The target is a STAS/SEC14 domain-containing protein from Tateyamaria.

Target sequence: MPVQFRILPNRGLVVVRYTGHVAIEDTMRATRAYVSHPHYAPGQKQLVDFSGVTSYEKDYVRFMQMQAQKAGRFSSSRMQSLVVYIAPSPISQELASLFFKSWNDVHAVVPIVQDCEIEALTLLGEADETVDTLLTPAAGRQALQ

Starting binder sequence: DFNKDFRRQAKYVLDLLAKGKYSLATVTVLRNFVEIVDLSEEEKKKLQSILDAMEEQYKRKNQ

This is the structural model for those sequences.
């Protein structure tokens, strides 16, 4: 799957992994699935893993439209979400920078870019985990489909 | 080349968004993209003027 996510409501966290080519439509589909998920709650921390990204769709108008609509959805509550991007490669840094700049002055989102998984997990208080362990429930992994 | 024709496409997208439901956060993100894209100062001014109108419209409806 090009975008997979898992909500850990007991930790107030959603973990998202991108692999391969990042398409705007796949990102929008994942966002719709997240905000409609029974375990979604405003203000959940987000760990967004771009380490597997090899390329992304370079359409600034579509990217702008997507981020503007997300800002409207996330700003409907007074809660703030800490969003930590894992971006260890040059292409992942490019993509993370675009997301980061789009959130400038948006009160609902506090974005942070980290260049490795360990630092991102430490920031979130999840240093005993990996992205893989956070995405792999004992029984419920198939529910994301 | 992905900056090509951005101004024309961006205006169309802004006009569509202005007709729908949006928030001040929506306008803020749109302003961020006007500053990210490599546009002339004249082009930025035209797009920011549309965004100023959208912000004023929101404030009138939601005070």
């Amino acid at each position: 799957m090009p975008v997979q996510f898992r909500i850990l409501p007991n930790r107030g966290l959603v973990v998202v992994r991108y692999t391969g080519h990042v398409a705007i439509e796949d990102t929008m589909r994942a966002t719709r699935a997240y905000v409609s998920h029974p375990h979604y709650a405003p203000g959940q921390k987000q760990l967004v893993d771009f380490s597997g990204v090899t390329s992304y769709e370079k359409d600034y108008v579509r990217f702008m439209q997507m981020q503007a609509q997300k800002a409207g959805r996330f700003s409907s509550s007074r809660m703030q979400s800490l969003v930590v991007y894992i971006a260890p490669s040059p292409i992942s840094q490019e993509l993370a920078s675009l997301f980061f700049k789009s959130w400038n002055d948006v009160h609902a989102v506090v974005p942070i870019v980290q260049d490795c998984e360990i630092e991102a997990l430490t920031l979130l208080g999840e240093a005993d985990e990996t992205v893989d362990t956070l995405l792999t429930p004992a029984a419920g992994r198939q529910a994301l489909q | 080349d992905f900056n090509k024709d951005f101004r024309r496409q961006a205006k169309y997208v802004l006009d569509l968004l202005a007709k729908g439901k949006y928030s001040l956060a929506t306008v803020t993100v749109l302003r961020n993209f006007v500053e990210i894209v490599d546009l002339s100062e004249e082009e930025k001014k035209k797009l920011q003027s549309i965004l100023d109108a959208m912000e004023e419209q929101y404030k009138r409806k939601n005070q």

The structures and every effect on binding described here are computed by a prediction model; none has been measured in a laboratory.

What does Val13Thr do, on the binder's helix 1? It comes out level with the starting design in the prediction, so the starting design remains the running best. Val13 packs against the target's Val61, Met64 and Gln65; Thr13 keeps Met64 and Gln65 but loses Val61. The two side chains are close in size, which may be why so little changes.

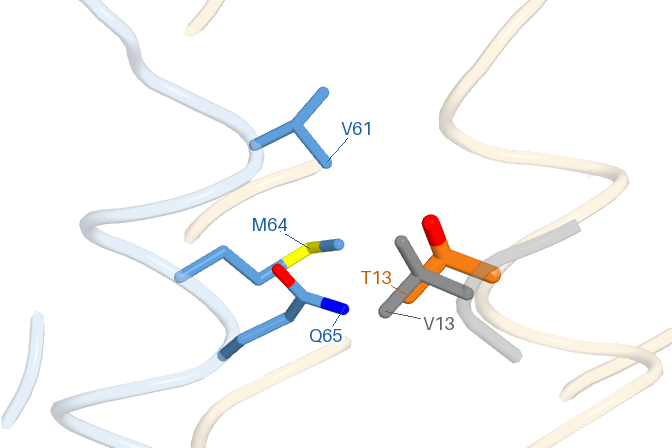
Close-up of Val13Thr, with the old side chain in gray, the new one in orange and the target's Val61, Met64 and Gln65 in blue. Here and below, any dashes link polar atoms that lie close in one sampled model; some don't hold up in repeat predictions, and the text doesn't count them.

Next, four mutations arrive together: Ala10Ser on helix 1, and Leu30Ile, Asn32His and Phe33Ile on helix 2. How does this variant compare? It is far inferior by the score, and the running best stands. Before the change, Leu30 packs on the target's Met64 and Ala68, Phe33 covers Phe63, Met64, Gln67 and Ser102, and Asn32 hydrogen-bonds through its side chain to the backbone of Ser102 and Asn104. Ala10 makes only slight contact with Val61. The model finds no dependable placement for the variant, so its new contacts can't be read, and the four mutations can't be told apart here.

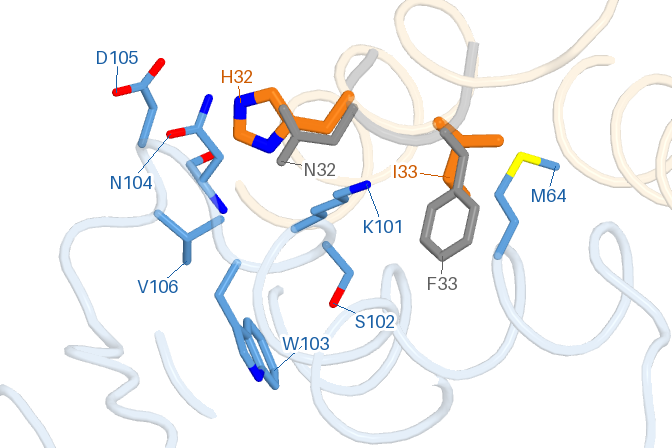
Close-up of Asn32His and Phe33Ile, the variant laid onto the earlier design's pose, near the target's Met64, Lys101, Ser102, Trp103, Asn104, Asp105 and Val106.

Consider Ala25Val, a single mutation near the start of helix 2. Does a slightly larger hydrophobic side chain help? Predicted affinity falls steeply, and the mutation is not kept. Ala25 sits against the target's Ala71, one small side chain beside another. With valine, the model no longer settles on a trustworthy pose. A likely reason is size: valine may need more room than this spot offers.

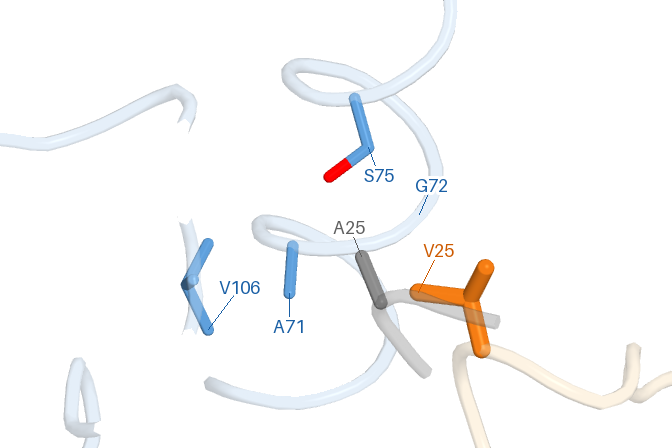
Close-up of Ala25Val beside the target's Ala71, Gly72, Ser75 and Val106.

What if Asn32His is made alone? It is much less likely to bind, by the model, and the running best is unchanged. Asn32 packs on the target's Ser102 and Asn104 and hydrogen-bonds to the backbone of both. The histidine variant has no reliable pose to show what replaces those bonds. Histidine is also polar, so polarity alone doesn't seem to be enough; the loss of asparagine's own hydrogen bonds is the probable cause.

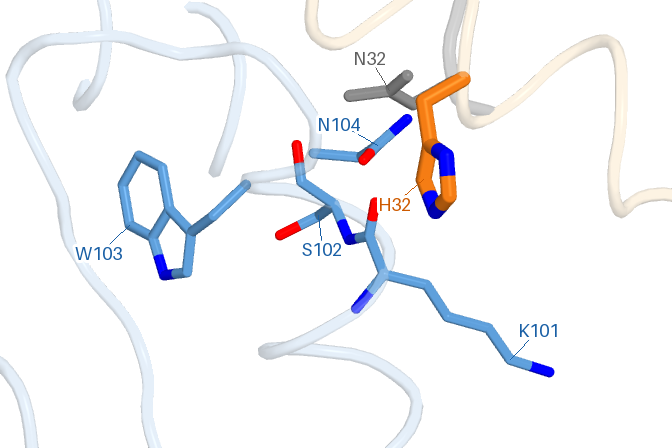
Close-up of Asn32His, the variant laid onto the earlier design's pose, with the target's Lys101, Ser102, Trp103 and Asn104.

Val29 lies on helix 2, and the mutation Val29Trp puts a large aromatic ring there. What follows? The variant comes out far behind in the prediction, and valine stays. Val29 packs on the target's Gln67, Ala68 and Ala71. Tryptophan leaves the model without a confident placement, perhaps because so bulky a side chain doesn't fit there.

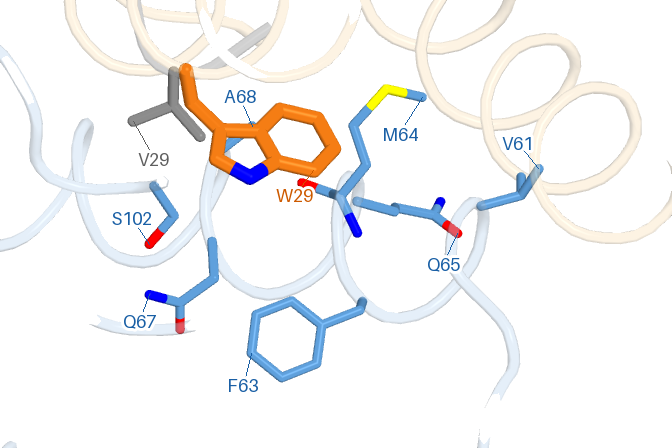
Close-up of Val29Trp, the variant laid onto the earlier design's pose, near the target's Val61, Phe63, Met64, Gln65, Gln67, Ala68 and Ser102.

Would tyrosine serve at position 32, as Asn32Tyr? This mutation is predicted to weaken binding greatly, so asparagine is retained. The contacts at stake are again the side-chain hydrogen bonds to the backbone of the target's Ser102 and Asn104. Tyrosine can form hydrogen bonds too, but it is larger and differently shaped, and no firm pose emerges. It probably can't stand in for asparagine's bonds.

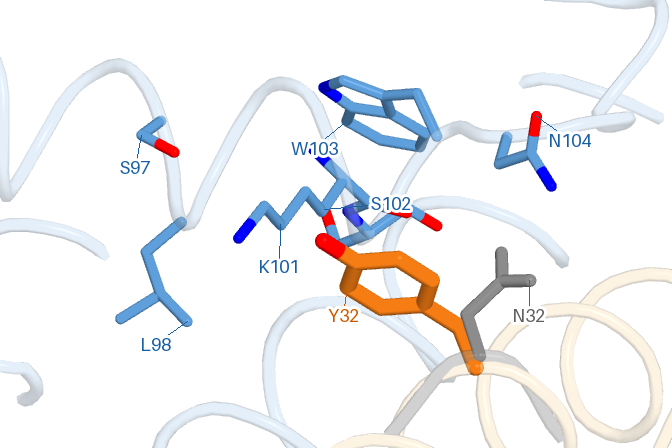
Close-up of Asn32Tyr, the variant laid onto the earlier design's pose, with the target's Ser97, Leu98, Lys101, Ser102, Trp103 and Asn104.

Now take Gln9Ala on helix 1, which trims a long polar side chain to a single methyl group. Is anything gained? Predicted affinity rises by a large margin, and this variant becomes the running best. Gln9 packs on the target's Val61, whereas Ala9 only grazes Val61 and Met64. Its neighbors change more: Asp5 and Arg8 now pack on Val61, and Arg8 forms a salt bridge with the target's Asp59. In exchange, Phe2 gives up Lys58 and Tyr60, and Phe6 gives up Tyr60. The smaller side chain may let helix 1 settle differently, with the new salt bridge as part of the benefit.

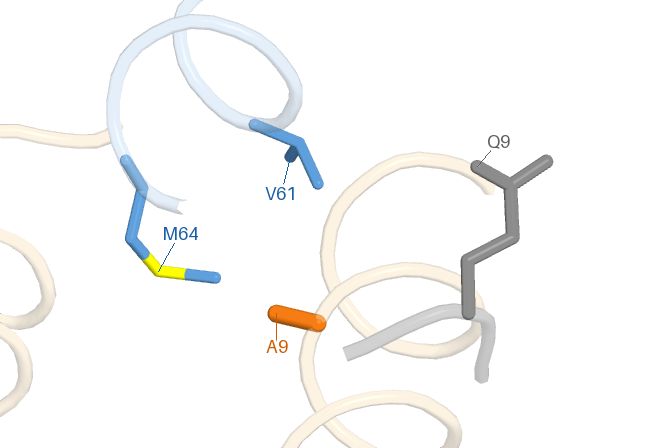
Close-up of Gln9Ala, the old binder laid onto the new pose, with the target's Val61 and Met64.

Starting from that design, what do Ala9Trp, Val29Trp, Asn32Glu and Phe33Val do together? The variant is far inferior by the score, and none of the four is carried forward. In the running best, Val29 also reaches the target's Trp103, Phe33 also reaches Leu98, and Asn32 hydrogen-bonds to the backbone of Lys101 as well as Ser102 and Asn104. No dependable pose survives the changes. Val29Trp fared just as badly alone in the starting design, but the share of each mutation here remains unknown.

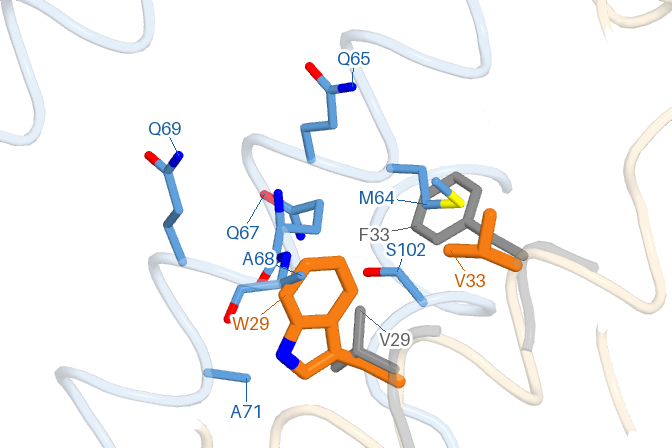
Close-up of Val29Trp and Phe33Val, the variant laid onto the earlier design's pose, near the target's Met64, Gln65, Gln67, Ala68, Gln69, Ala71 and Ser102.

How about Arg8Trp, Leu30Gly, Asn32Tyr and Ile36Val in one variant? By the model, it is much less likely to bind, and the running best holds. The mutations touch Arg8's salt bridge with the target's Asp59, Leu30's packing on Met64 and Ala68, Asn32's hydrogen bonds, and Ile36's packing on Leu98 and Lys101. With no trustworthy pose, the new contacts are unknown. Asn32Tyr was costly by itself earlier; the other three can't be judged separately.

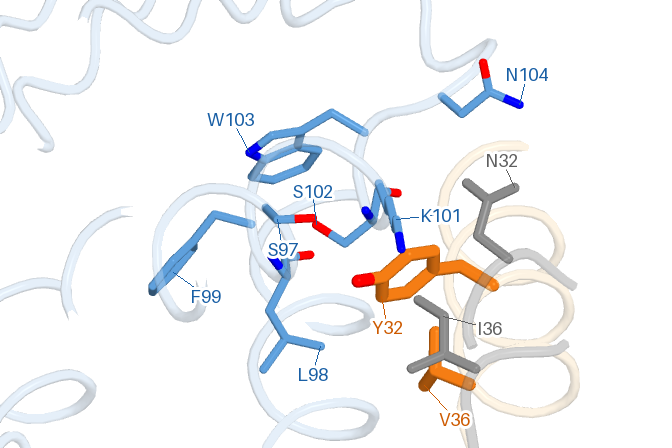
Close-up of Asn32Tyr and Ile36Val, the variant laid onto the earlier design's pose, near the target's Ser97, Leu98, Phe99, Lys101, Ser102, Trp103 and Asn104.

Another group combines Tyr12Leu on helix 1 with Val29Gly, Asn32Thr and Phe33Trp on helix 2. Where does it land? Far behind the running best in the prediction, so it is dropped. Tyr12 had packed on the target's Gln65, Val29 on Gln67, Ala68, Ala71 and Trp103, and Phe33 on a broad patch from Phe63 to Ser102. The model can't place the variant confidently. Losing Asn32's hydrogen bonds may contribute, but the group gives no way to apportion blame.

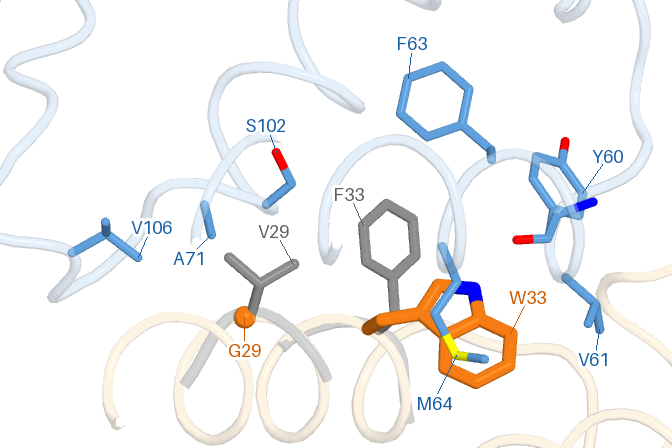
Close-up of Phe33Trp and Val29Gly, the variant laid onto the earlier design's pose, near the target's Tyr60, Val61, Phe63, Met64, Ala71, Ser102 and Val106.

What comes of Ser23Asn and Val37Leu in loops, Thr28Ala on helix 2 and Ser49Ala on helix 3, made together? The variant is superior by the score, a plain gain, and becomes the running best. Asn23 forms a side-chain hydrogen bond to the backbone of the target's Gly72, where Ser23 had only light contact. Leu37 packs on Tyr60 and Val61, while Ala28 keeps Asp105 but loses Val106. Residue 49 touches nothing on the target either way. Elsewhere, Ala9 and Tyr12 gain Met64, Thr26 loses a hydrogen bond to the backbone of Ala68, and Val29 loses Trp103. The new contacts at 23 and 37 plausibly help, though no variant isolates them.

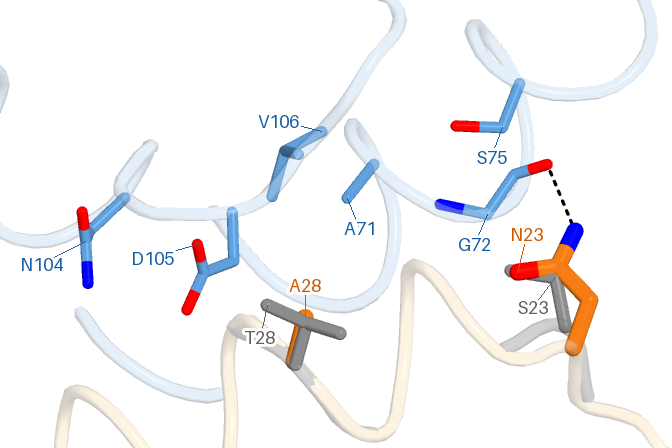
Close-up of Thr28Ala and Ser23Asn, with the target's Ala71, Gly72, Ser75, Asn104, Asp105 and Val106.

Ala9Ser, Ala28Val, Val29Ser and Ile36Asp come next as a group. What is their effect? Predicted affinity falls sharply, and the running best is kept. This time there is a pose to read. Ser29 holds only Ala68 of the target, having lost Gln67 and Ala71, and Asp36 trades Leu98 and Lys101 for Tyr60. Ser9 brushes Val61 and Met64, and Val28 still packs on Asp105. Asn23 adds packing on Gly72, but Tyr12 loses Met64, Ala25 loses Ala71, and Asn32 loses its bond to the backbone of Lys101. Placing polar side chains where hydrophobic ones had packed is a likely factor, though the group doesn't show which mutation matters most.

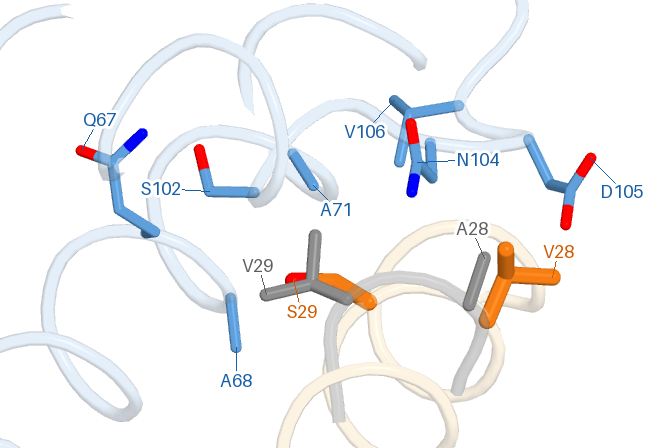
Close-up of Val29Ser and Ala28Val, with the target's Gln67, Ala68, Ala71, Ser102, Asn104, Asp105 and Val106.

Does a positive charge at position 9, through Ala9Arg alone, improve matters? It is predicted to weaken binding greatly, so alanine stays. Arg9 does form a salt bridge with the target's Asp59 and packs on Val61, but Arg8 loses both of those contacts. Asp5 also leaves Val61, and Ala9's packing on Met64 is gone, while Phe6 gains Val61 and Val13 gains Val61 and Met64. The salt bridge is moved rather than added, which may explain the lack of benefit, but the contacts don't fully account for so large a drop.

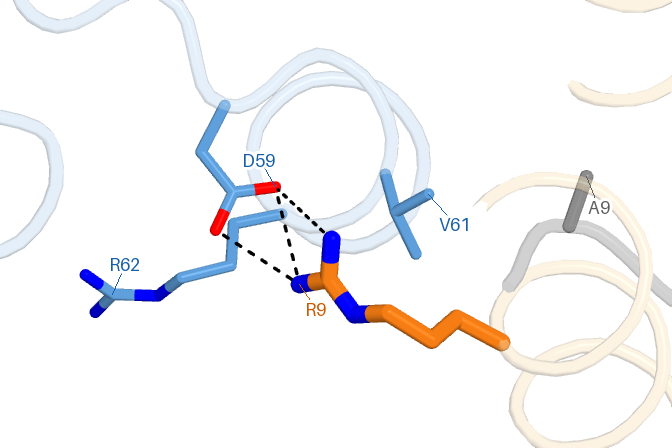
Close-up of Ala9Arg, the old binder laid onto the new pose, with the target's Asp59, Val61 and Arg62.

Suppose Ala9Ser, Asn23Phe, Ala28Gly and Asn32Gly are combined. What does the model return? A variant far less likely to bind, with no firm pose, and the running best is unchanged. Two side-chain hydrogen-bonding positions are replaced at once: Asn23, which bonds to the backbone of the target's Gly72, and Asn32, which bonds to that of Lys101, Ser102 and Asn104. Neither phenylalanine nor glycine has a side chain able to make such bonds, a probable part of the loss, but the four effects remain entangled.

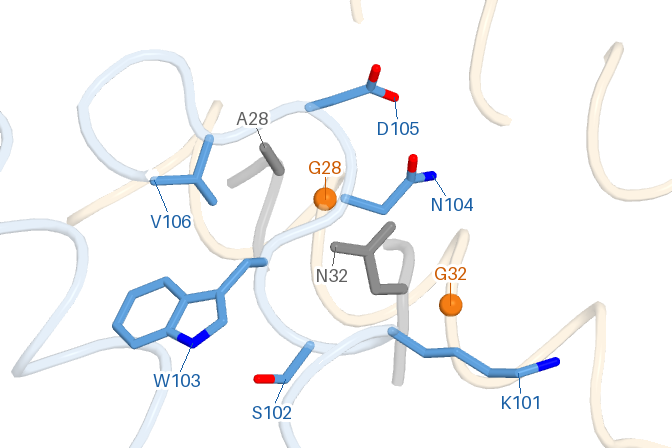
Close-up of Asn32Gly and Ala28Gly, near the target's Lys101, Ser102, Trp103, Asn104, Asp105 and Val106.

Leu30Ala is a single mutation in the middle of helix 2. How much does the longer side chain matter? The variant comes out behind in the prediction, a plain loss though not a drastic one, and leucine is retained. Leu30 packs on the target's Met64 and Ala68; Ala30 loses Ala68 and has only faint contact with Met64. The smaller side chain probably buries less hydrophobic surface.

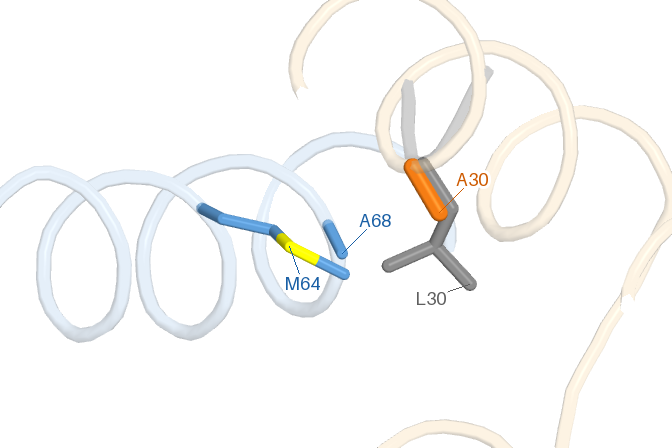
Close-up of Leu30Ala, with the target's Met64 and Ala68.

On helix 3, Leu47 has no steady contact with the target. Does Leu47Phe change the picture? By the score it is about equal to the running best, and it is not adopted. Phe47 now packs on the target's Met64, Ala9 gains Val61 and Val29 gains Trp103, while Phe33 loses Leu98. The gains and the loss may roughly cancel.

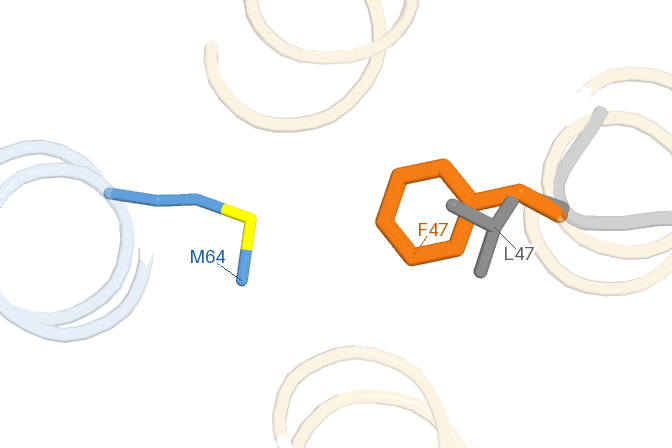
Close-up of Leu47Phe, with the target's Met64.

What about Arg8Met, Tyr12Arg, Val29Thr and Asn32Leu together? Predicted affinity falls far below that of the running best, which stays in place. Arg8's salt bridge with the target's Asp59, Tyr12's packing on Met64 and Gln65, Val29's hydrophobic contacts and Asn32's hydrogen bonds are all put at risk, and no confident pose shows what remains. Methionine and leucine can't replace the lost charge and polarity, a likely contribution that can't be weighed separately.

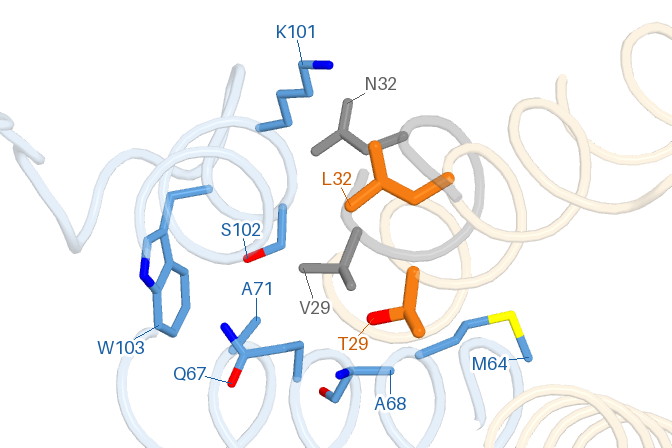
Close-up of Val29Thr and Asn32Leu, the variant laid onto the earlier design's pose, near the target's Met64, Gln67, Ala68, Ala71, Lys101, Ser102 and Trp103.

Position 29 returns with Val29Met, a longer and flexible hydrophobic side chain. Is it better than valine? The model calls it roughly a tie, so valine is kept. Met29 holds Gln67, Ala68 and Ala71 of the target and adds Ser102, Trp103 and Val106. Yet Asn32 loses its hydrogen bond to the backbone of Lys101, and Phe33 loses Leu98. Those losses may offset the wider reach.

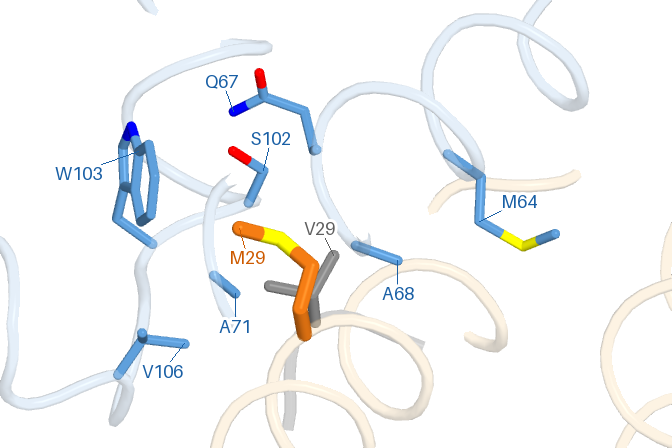
Close-up of Val29Met, with the target's Met64, Gln67, Ala68, Ala71, Ser102, Trp103 and Val106.

And Lys11Gly, on helix 1? Its predicted binding is about the same as the running best's, and the mutation is not carried forward. Neither lysine nor glycine has steady contact with the target here, which fits the absence of a clear effect.

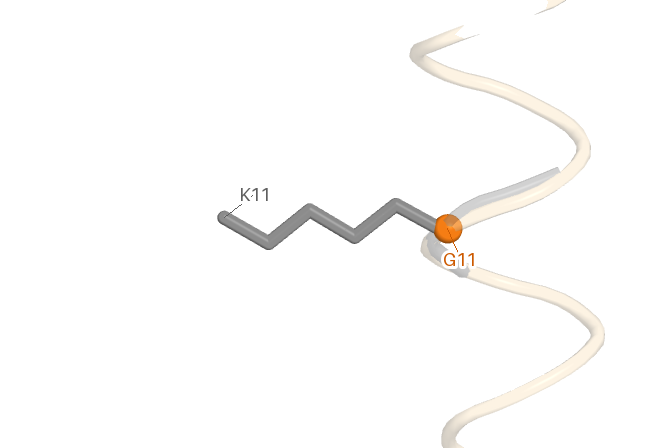
Close-up of Lys11Gly, where no target residue is close enough to be drawn.

The overall best is therefore the starting design with Gln9Ala, Ser23Asn, Thr28Ala, Val37Leu and Ser49Ala, and it is predicted to be far superior to the start.

Final binder sequence: DFNKDFRRAAKYVLDLLAKGKYNLATVAVLRNFVEILDLSEEEKKKLQAILDAMEEQYKRKNQ

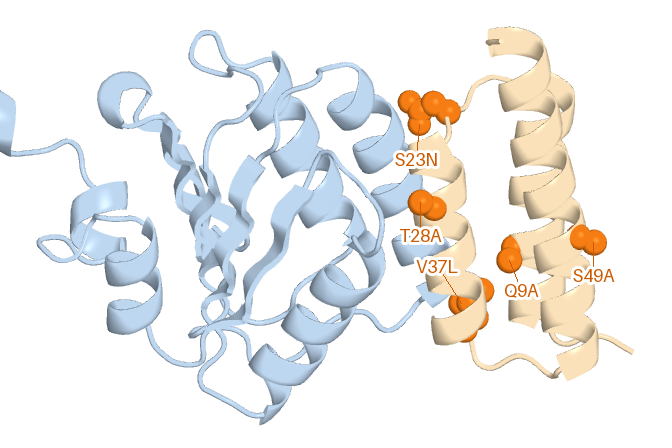
The whole final complex, with the target in pale blue, the binder in pale orange and the side chains that differ from the start as orange spheres.

What does this target want from a binder? The predictions favor a helix 2 that pairs hydrophobic packing with one precise polar anchor. That anchor is Asn32, whose side chain bonds to the backbone of the target's Lys101, Ser102 and Asn104. Histidine and tyrosine each fail there alone, and every group that replaces Asn32 also does far worse.

Around it, Leu30 should stay a sizeable hydrophobic residue, since alanine costs binding in the model. Position 29 accepts valine or methionine but not tryptophan; glycine, serine and threonine appear only in losing groups. Position 25 favors small alanine over valine. Phe33 and Ile36 make broad hydrophobic contacts worth keeping, although no variant tests either alone.

On helix 1, position 9 favors alanine over both glutamine and arginine, with Arg8 left to pair with the target's Asp59. Asn23 and Leu37 add promising contacts at the edges, but their credit is shared with Thr28Ala and Ser49Ala. Positions 11, 13 and 47 tolerate the single changes tried. The predictions advise against bulk at positions 25 and 29, and against giving up Asn32 for any replacement tried so far.